Interviewer: The target is a DUF4890 domain-containing protein from Bacteroidota, with this sequence: MRKKILLLTAFSFVFSNMSFAQNFERVVRQQKASINSIYKKKRIAQREYYKLMDEQHVIGNTIKKYKRDGYFSPEEKNKIAAKQRRAADRIRRYQRNRERY

The starting nanobody, numbered sequentially along its chain, is: QVQLVESGGGLVQAGASLRLSCAASGSGLSFGNYVMGWYRQAPGKQRELVAAIMIKYDDTNYADSVKGRFTISRDRAKNMVYLQMNSLKPEDTAVYYCNFLVRSGGSFEDSWGQGTQVTVSS

Structure prediction before any mutation:
Amino acid sequence: MRKKILLLTAFSFVFSNMSFAQNFERVVRQQKASINSIYKKKRIAQREYYKLMDEQHVIGNTIKKYKRDGYFSPEEKNKIAAKQRRAADRIRRYQRNRERY
Amino acid sequence: QVQLVESGGGLVQAGASLRLSCAASGSGLSFGNYVMGWYRQAPGKQRELVAAIMIKYDDTNYADSVKGRFTISRDRAKNMVYLQMNSLKPEDTAVYYCNFLVRSGGSFEDSWGQGTQVTVSS
């Protein structure tokens, strides 16, 4: 009886955090697609491509870690959102100031 | 310094397949988070990306013109990168270059192979 109640509470909590995780993961996919597109169009150099893609993998791994823990605290949500905002800014900035090959 | 040796080029008919290999050797191979890739240059054209792979993540990127026909892969133990080229077209005719980029201590090191010719006849 008590195990079933705890399981249902944990299950509901996990579903709520999965919605946030899905949104963050979608942004990672969108930013990766953008980076790949601008690299193919020669808007950024190879070194900038490496930096931007490595950053996306770090963000993705952070999301996976928080998802495994089953709880996204307000601080964790803000941390991921801030990382994704900085990544977006860097994507824009590198196109203005791209390094040559 | 990383040294790169390409092989597997040749003359083939349209629709055929080729597999390019790139052997990497040298002191730079112990670095983490590196990118290897294939570029090509046709006569009178600029060098363009064909395919790249981030070795740590196996994350790949393909030019739109080769997506679905070409596959980049690697053998980490042998320090080899491969380009499987299927359904070859005359437009794929070019010198194909292997490239290696690694980040070490905030600096980048890159190397290029000497190239291997791929010629696709109609």
């Amino acid at each position: 009886m008590r195990k079933k109640i705890l399981l249902l509470t944990a299950f509901s909590f996990v579903f709520s955090n999965m919605s946030f995780a899905q949104n963050f993961e979608r942004v990672v996919r969108q930013q990766k697609a953008s980076i790949n597109s601008i690299y193919k169009k020669k808007r950024i150099a190879q070194r900038e491509y490496y930096k931007l893609m490595d950053e996306q993998h770090v963000i993705g791994n952070t999301i996976k870690k928080y998802k495994r823990d089953g709880y996204f605290s307000p601080e964790e949500k803000n941390k991921i959102a801030a990382k994704q905002r900085r990544a977006a800014d860097r994507i824009r900035r590198y196109q203005r100031n791209r390094e040559r090959y | 310094q990383v040294q790169l040796v390409e092989s597997g080029g040749g003359l083939v008919q349209a629709g055929a397949s080729l597999r390019l290999s790139c052997a990497a050797s040298g002191s730079g191979l112990s670095f983490g988070n590196y990118v290897m890739g294939w570029y090509r240059q046709a006569p009178g054209k600029q060098r363009e990306l064909v395919a790249a792979i981030m070795i740590k993540y196996d994350d790949t990127n393909y030019a739109d013109s080769v997506k679905g026909r070409f596959t980049i892969s690697r053998d980490r133990a042998k320090n080899m990168v491969y380009l499987q080229m299927n359904s070859l077209k005359p437009e794929d005719t070019a010198v194909y270059y292997c490239n290696f980029l690694v980040r070490s201590g905030g600096s980048f090191e890159d190397s290029w192979g000497q190239g291997t010719q791929v010629t696709v006849s109609s």

Designer: All structures and binding effects here are computed estimates that experiments would have to confirm.

Interviewer: How would binding shift if the binder took on Met54Ser?

Designer: It would probably weaken greatly. In the starting design, our template, Met54 of CDR2 rests against target Tyr50, Met53 and Asp54. Serine is short and polar, so it presumably cannot cover that partly hydrophobic patch, and no reliable bound arrangement emerges.

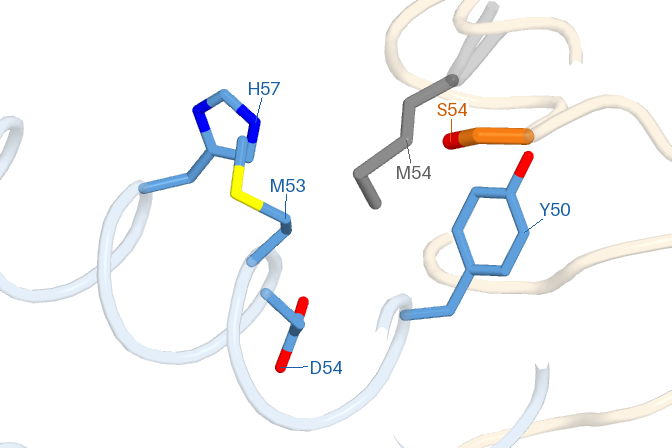
Met54Ser near target Tyr50, Met53, Asp54 and His57, with the old side chain gray, the new one orange and target residues blue. Here and below, any dashes link polar atoms that lie close in one sampled model; only those that persist from model to model count as bonds in the text.

Interviewer: Suppose Leu101Arg were introduced into CDR3. What would happen?

Designer: Binding would likely be much weaker. Leu101 lies against target Gln46 and Arg47, whereas the arginine variant has no convincing placement. Losing a compact hydrophobic contact may be the cause, perhaps worsened by a positive charge beside the target's arginine.

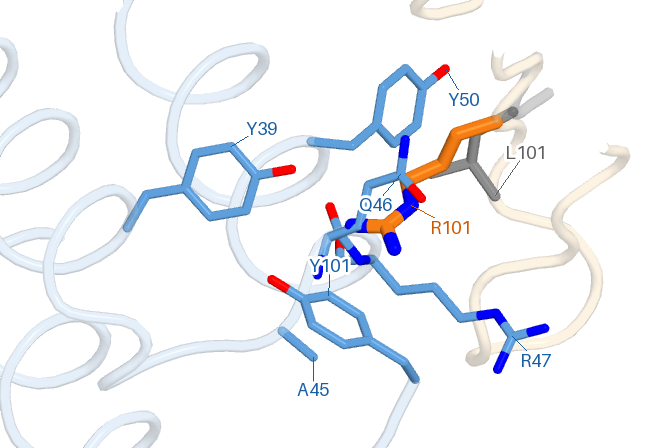
Leu101Arg overlaid on the template's pose, near target Gln46, Arg47 and Tyr50.

Interviewer: Could Ile55Val weaken the interaction?

Designer: Unlikely; it should strengthen it, and this variant becomes the template. Neither side chain at this CDR2 position makes lasting target contact. Elsewhere, binder Tyr39 gains a hydrogen bond to target Gln46, and Met54 reaches target His57. Binder Arg47 loses a backbone hydrogen bond with target Lys42, Asp59 loses its salt bridge to target Lys32, and Asn61 stops packing against target Asn36. Removing a methyl group may let the loop settle differently, but these exchanges don't clearly explain the gain.

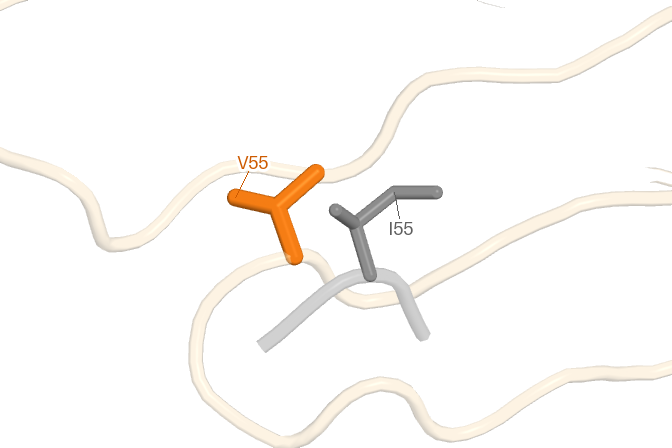
Ile55Val, with no target residue close enough to draw.

Interviewer: Following Val102Ile, how does the binder compare with the template?

Designer: It is predicted to bind worse. This CDR3 position has no consistent contact with the target before or after. Binder Phe108 even gains packing against target Tyr50, so the contacts leave the decline unexplained.

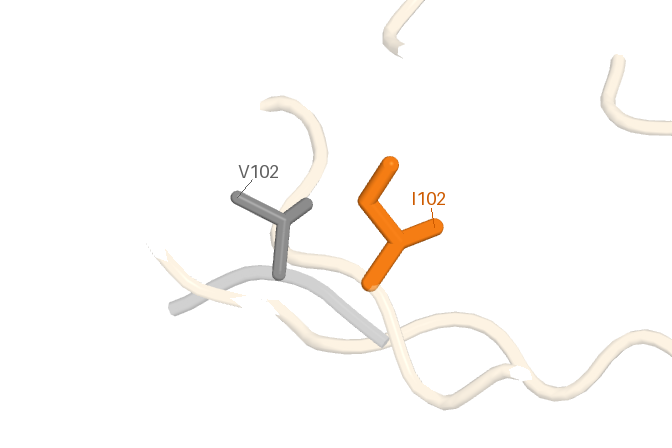
Val102Ile, with no target residue nearby.

Interviewer: How would binding shift with Ser104Arg, also in CDR3?

Designer: It would likely weaken. Neither residue holds on to the target, and Met54 loses its contact with target His57. The target is rich in lysine and arginine, so extra positive charge may be unwelcome even at a distance.

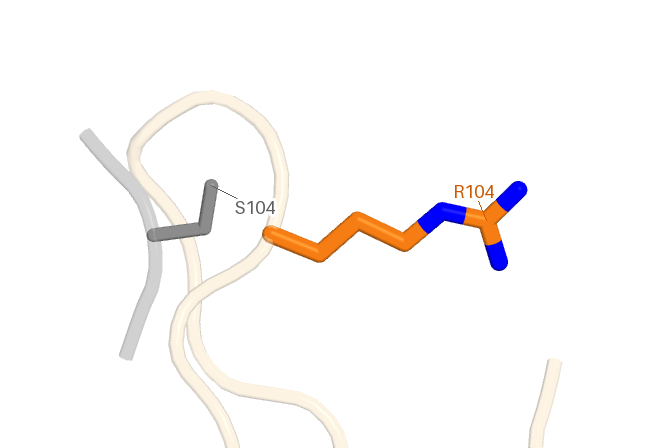
Ser104Arg, with the template overlaid on the variant's pose and no target residue nearby.

Interviewer: Suppose the binder carried Met54Tyr instead.

Designer: Binding would probably weaken sharply. The template's methionine fits against target Tyr50, Met53, Asp54 and His57, but with tyrosine the complex cannot be modelled with confidence. A broad, rigid ring may not fit where a slender, flexible chain does.

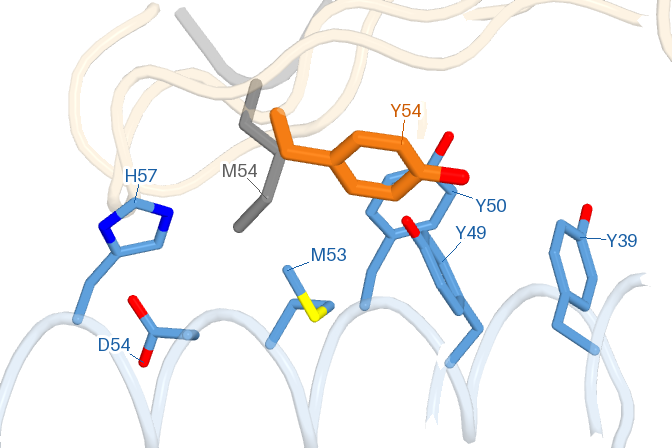
Met54Tyr overlaid on the template's pose, near target Tyr49, Tyr50, Met53, Asp54 and His57.

Interviewer: Could Met54Ala weaken the interaction?

Designer: Yes, it likely weakens it greatly, with no dependable docking. Alanine is nonpolar, but its lone methyl group probably cannot span the target surface that methionine covers. The position appears to need reach as well as hydrophobicity.

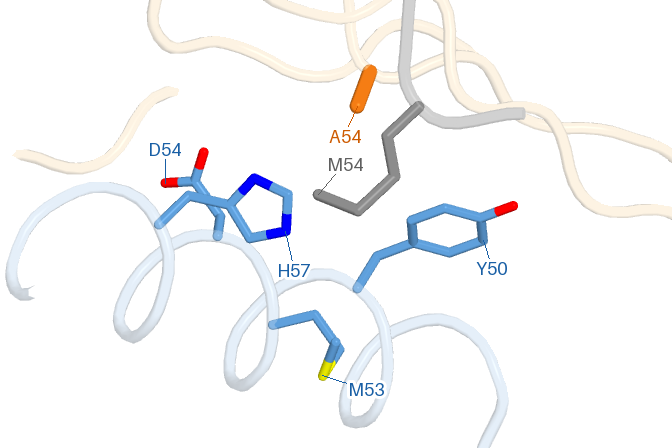
Met54Ala near target Tyr50, Met53, Asp54 and His57.

Interviewer: Following Phe108Trp in CDR3, how does the binder compare?

Designer: It is expected to bind comparably, so the template stays. Phenylalanine lies against target Arg47, and tryptophan keeps that contact while adding a hydrogen bond to the same residue, involving backbone. Aromatic rings generally pair well with arginine, and either seems adequate here.

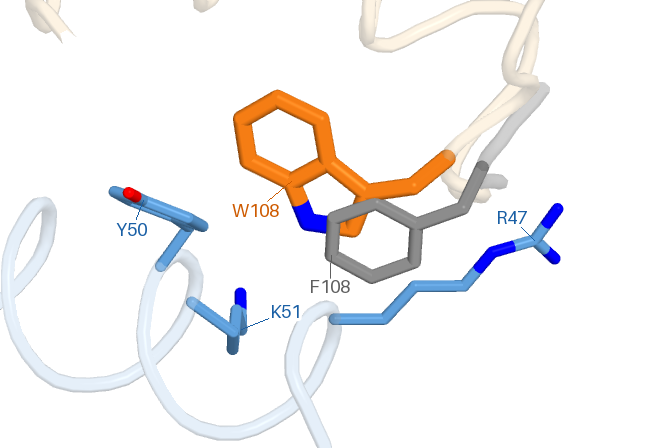
Phe108Trp near target Arg47, Tyr50 and Lys51.

Interviewer: How would binding shift with Met54Ser, now that Val55 is in place?

Designer: It would probably weaken greatly again. Methionine's packing on the target, from Tyr50 to His57, gives way to an uncertain placement. The neighboring valine apparently cannot compensate for so small a side chain.

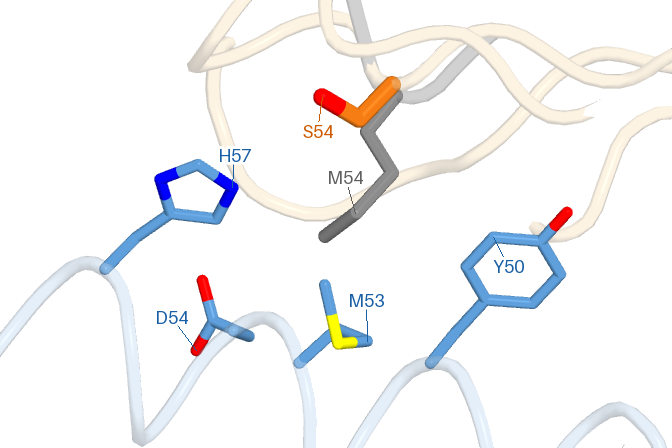
Met54Ser overlaid on the Val55 template's pose, near target Tyr50, Met53, Asp54 and His57.

Interviewer: Suppose Met54Leu were introduced. What would happen?

Designer: Binding would likely improve, and this becomes the template. Leucine keeps target Tyr50 and Met53, gives up Asp54 and His57, and picks up Tyr49. Its branched hydrocarbon thus sits among more hydrophobic partners, which plausibly suits it.

The surroundings adjust too. In CDR1, Tyr34 now packs against target Tyr50 and Val35 against target Gln46, while binder Arg47 regains its backbone hydrogen bond with target Lys42. Binder Tyr39 loses its hydrogen bond to target Gln46, and Asp110 loses a salt bridge with target Arg47.

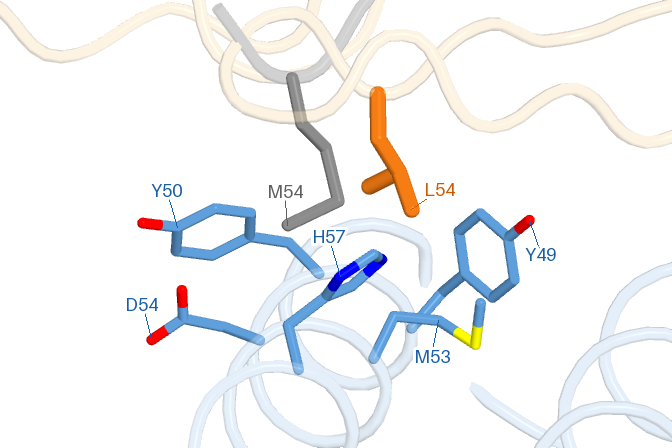
Met54Leu near target Tyr49, Tyr50, Met53, Asp54 and His57.

Interviewer: Could Asp110Gly weaken the interaction?

Designer: Unlikely; it should strengthen it, so the change joins Val55 and Leu54 in the template. With its salt bridge already gone, this CDR3 aspartate only grazes target Gln46, as does glycine. Meanwhile, Leu101 gains packing against target Arg47. Dropping the side chain, or freeing the backbone, may let the loop sit closer.

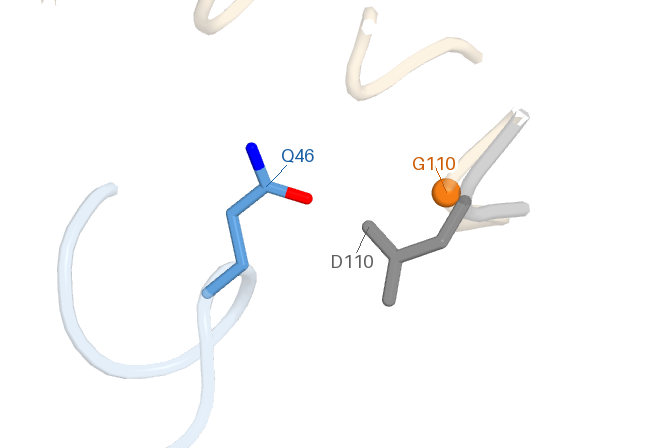
Asp110Gly near target Gln46.

Interviewer: Following Ser104Arg on this template, how does the binder compare?

Designer: It is again predicted to bind worse. Neither residue engages the target steadily, and no other contacts change to explain the loss. Charge repulsion remains a possible reason, as does an effect on the loop's shape.

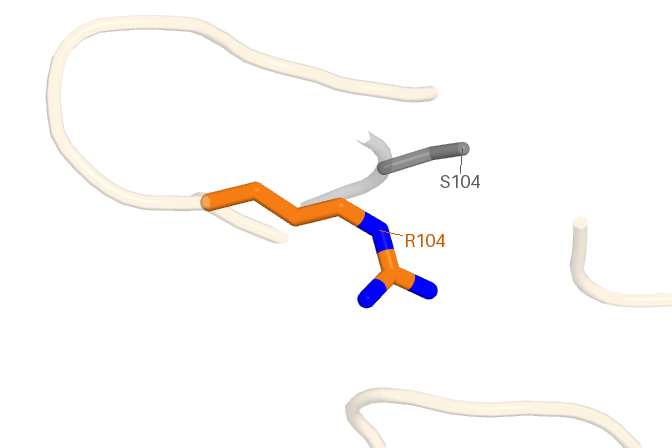
Ser104Arg, with the Gly110 template overlaid on the variant's pose and no target residue nearby.

Interviewer: How would binding shift with Tyr57Lys in CDR2?

Designer: It would likely weaken greatly. Tyr57 hydrogen-bonds to target Asp54 and packs against both that residue and target His57. Lysine could in principle pair with the aspartate, yet the variant finds no credible binding position. A flexible charged chain seems a poor substitute for the ring's flat surface.

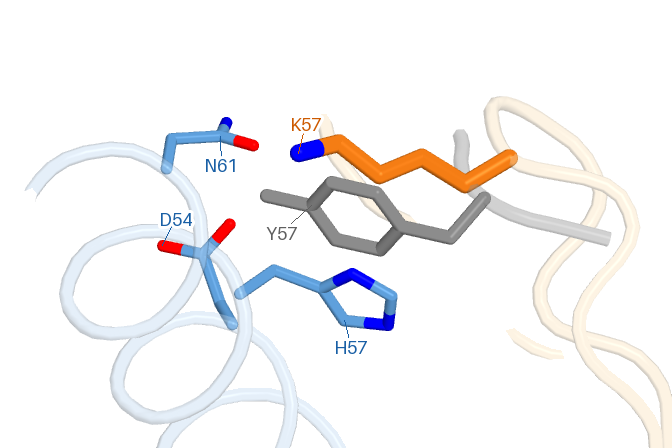
Tyr57Lys overlaid on the template's pose, near target Asp54, His57 and Asn61.

Interviewer: Suppose the binder carried Leu54Gln.

Designer: Binding would probably be far weaker. Leucine nestles against target Tyr49, Tyr50 and Met53, while glutamine leaves the docking uncertain. The two are similar in size, so the likely problem is burying a polar amide among hydrophobic neighbors.

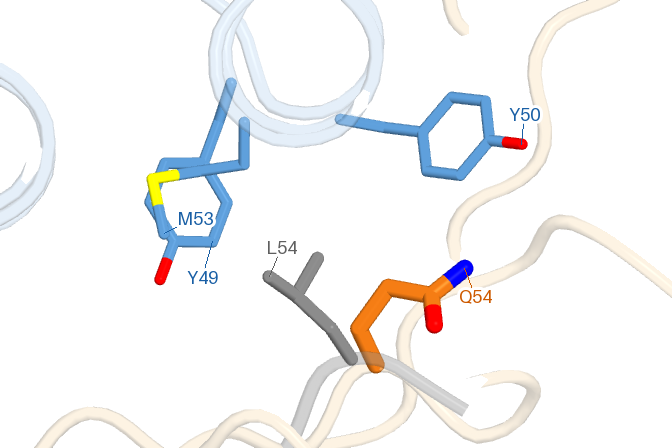
Leu54Gln overlaid on the template's pose, near target Tyr49, Tyr50 and Met53.

Interviewer: Could Leu54Ile weaken the interaction?

Designer: Unlikely; it should stay similar, and the template keeps leucine. Isoleucine meets the same target Tyr49, Tyr50 and Met53. Binder Asn61 gains a hydrogen bond to target Tyr49, while losing one to the backbone of target Asn36 and its packing against target Lys40. The patch seems to accept either branching pattern.

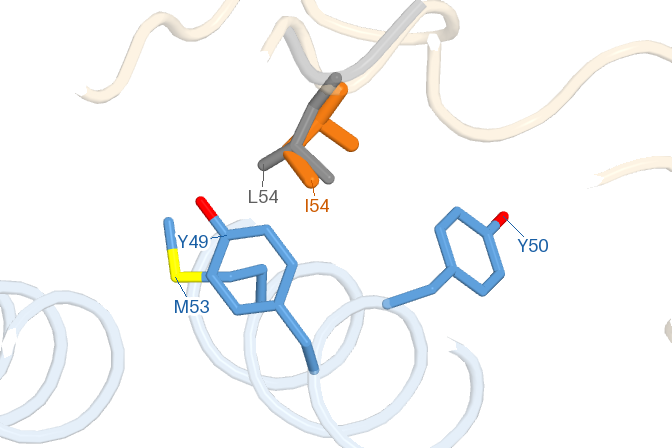
Leu54Ile near target Tyr49, Tyr50 and Met53.

Interviewer: Following Tyr57Asn, how does the binder compare?

Designer: It is predicted to bind far worse, with no trustworthy model of the complex. Asparagine can form hydrogen bonds, but probably lacks the reach and surface that tyrosine offers target Asp54 and His57. Together with lysine, it suggests that polarity alone is insufficient here.

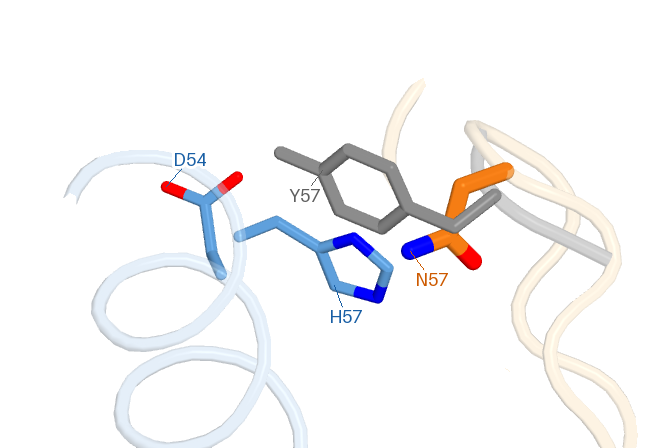
Tyr57Asn overlaid on the template's pose, near target Asp54 and His57.

Interviewer: How would binding shift with Leu54Tyr?

Designer: It would probably weaken severely. Leucine's fit against target Tyr49, Tyr50 and Met53 is replaced by no clear binding mode. As when tyrosine replaces methionine here, the ring is likely too bulky, and its hydroxyl may also be hard to accommodate.

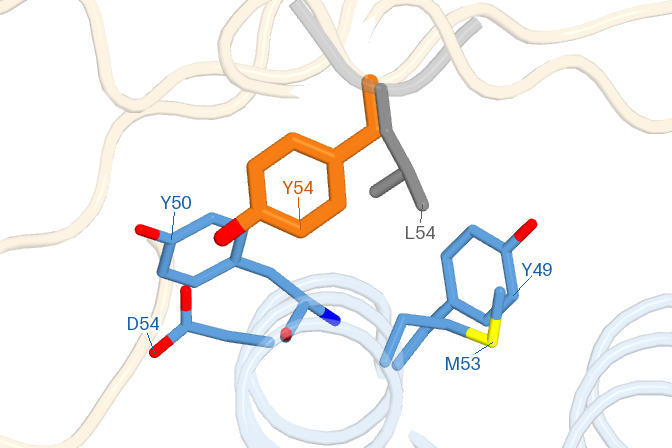
Leu54Tyr overlaid on the template's pose, near target Tyr49, Tyr50, Met53 and Asp54.

Interviewer: Suppose Leu101Thr were introduced. What would happen?

Designer: Binding would likely weaken greatly. Leucine packs against target Gln46 and Arg47. Threonine still touches Gln46 and adds a hydrogen bond to it, but loses Arg47. Since arginine also fares badly here, leucine's hydrophobic bulk seems to matter more than an added polar interaction.

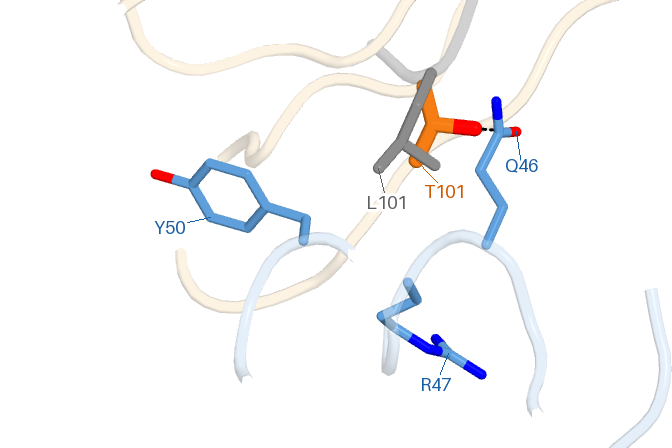
Leu101Thr near target Gln46, Arg47 and Tyr50.

Interviewer: Which design comes out best overall?

Designer: The one carrying Met54Leu/Ile55Val/Asp110Gly. It is predicted to bind far better than the starting nanobody, with a confidently modelled interface.

Its sequence is: QVQLVESGGGLVQAGASLRLSCAASGSGLSFGNYVMGWYRQAPGKQRELVAAILVKYDDTNYADSVKGRFTISRDRAKNMVYLQMNSLKPEDTAVYYCNFLVRSGGSFEGSWGQGTQVTVSS

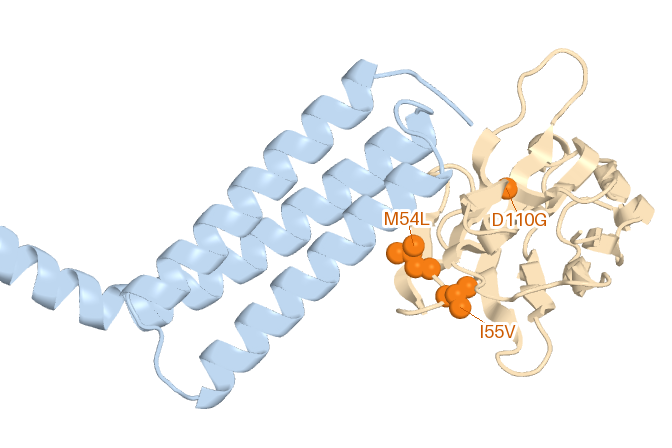
The final complex, with the target pale blue, the binder pale orange and side chains that differ from the start as orange spheres.

Interviewer: So what does this target want from a binder?

Designer: The predictions favor close-fitting side chains along its helical surface. Binder position 54 needs a medium-sized aliphatic residue against target Tyr49, Tyr50 and Met53, with leucine or isoleucine preferred and methionine workable. Position 57 favors tyrosine, which combines packing and hydrogen bonding around target Asp54 and His57. Position 101 favors leucine against target Gln46 and Arg47, and 108 accepts phenylalanine or tryptophan beside that arginine. Valine at 55 and glycine at 110 seem to help indirectly.

The final model also has binder Tyr34 and Val35 against target Tyr50, and salt bridges from binder Asp59 and Asp64 to target Lys32 and Lys40, though no variant changes those residues.

The predictions argue against small, polar or bulky aromatic residues at binder position 54, lysine or asparagine at 57, and arginine or threonine at 101. They also disfavor isoleucine at 102 and arginine at 104, even though neither makes steady contact with the target.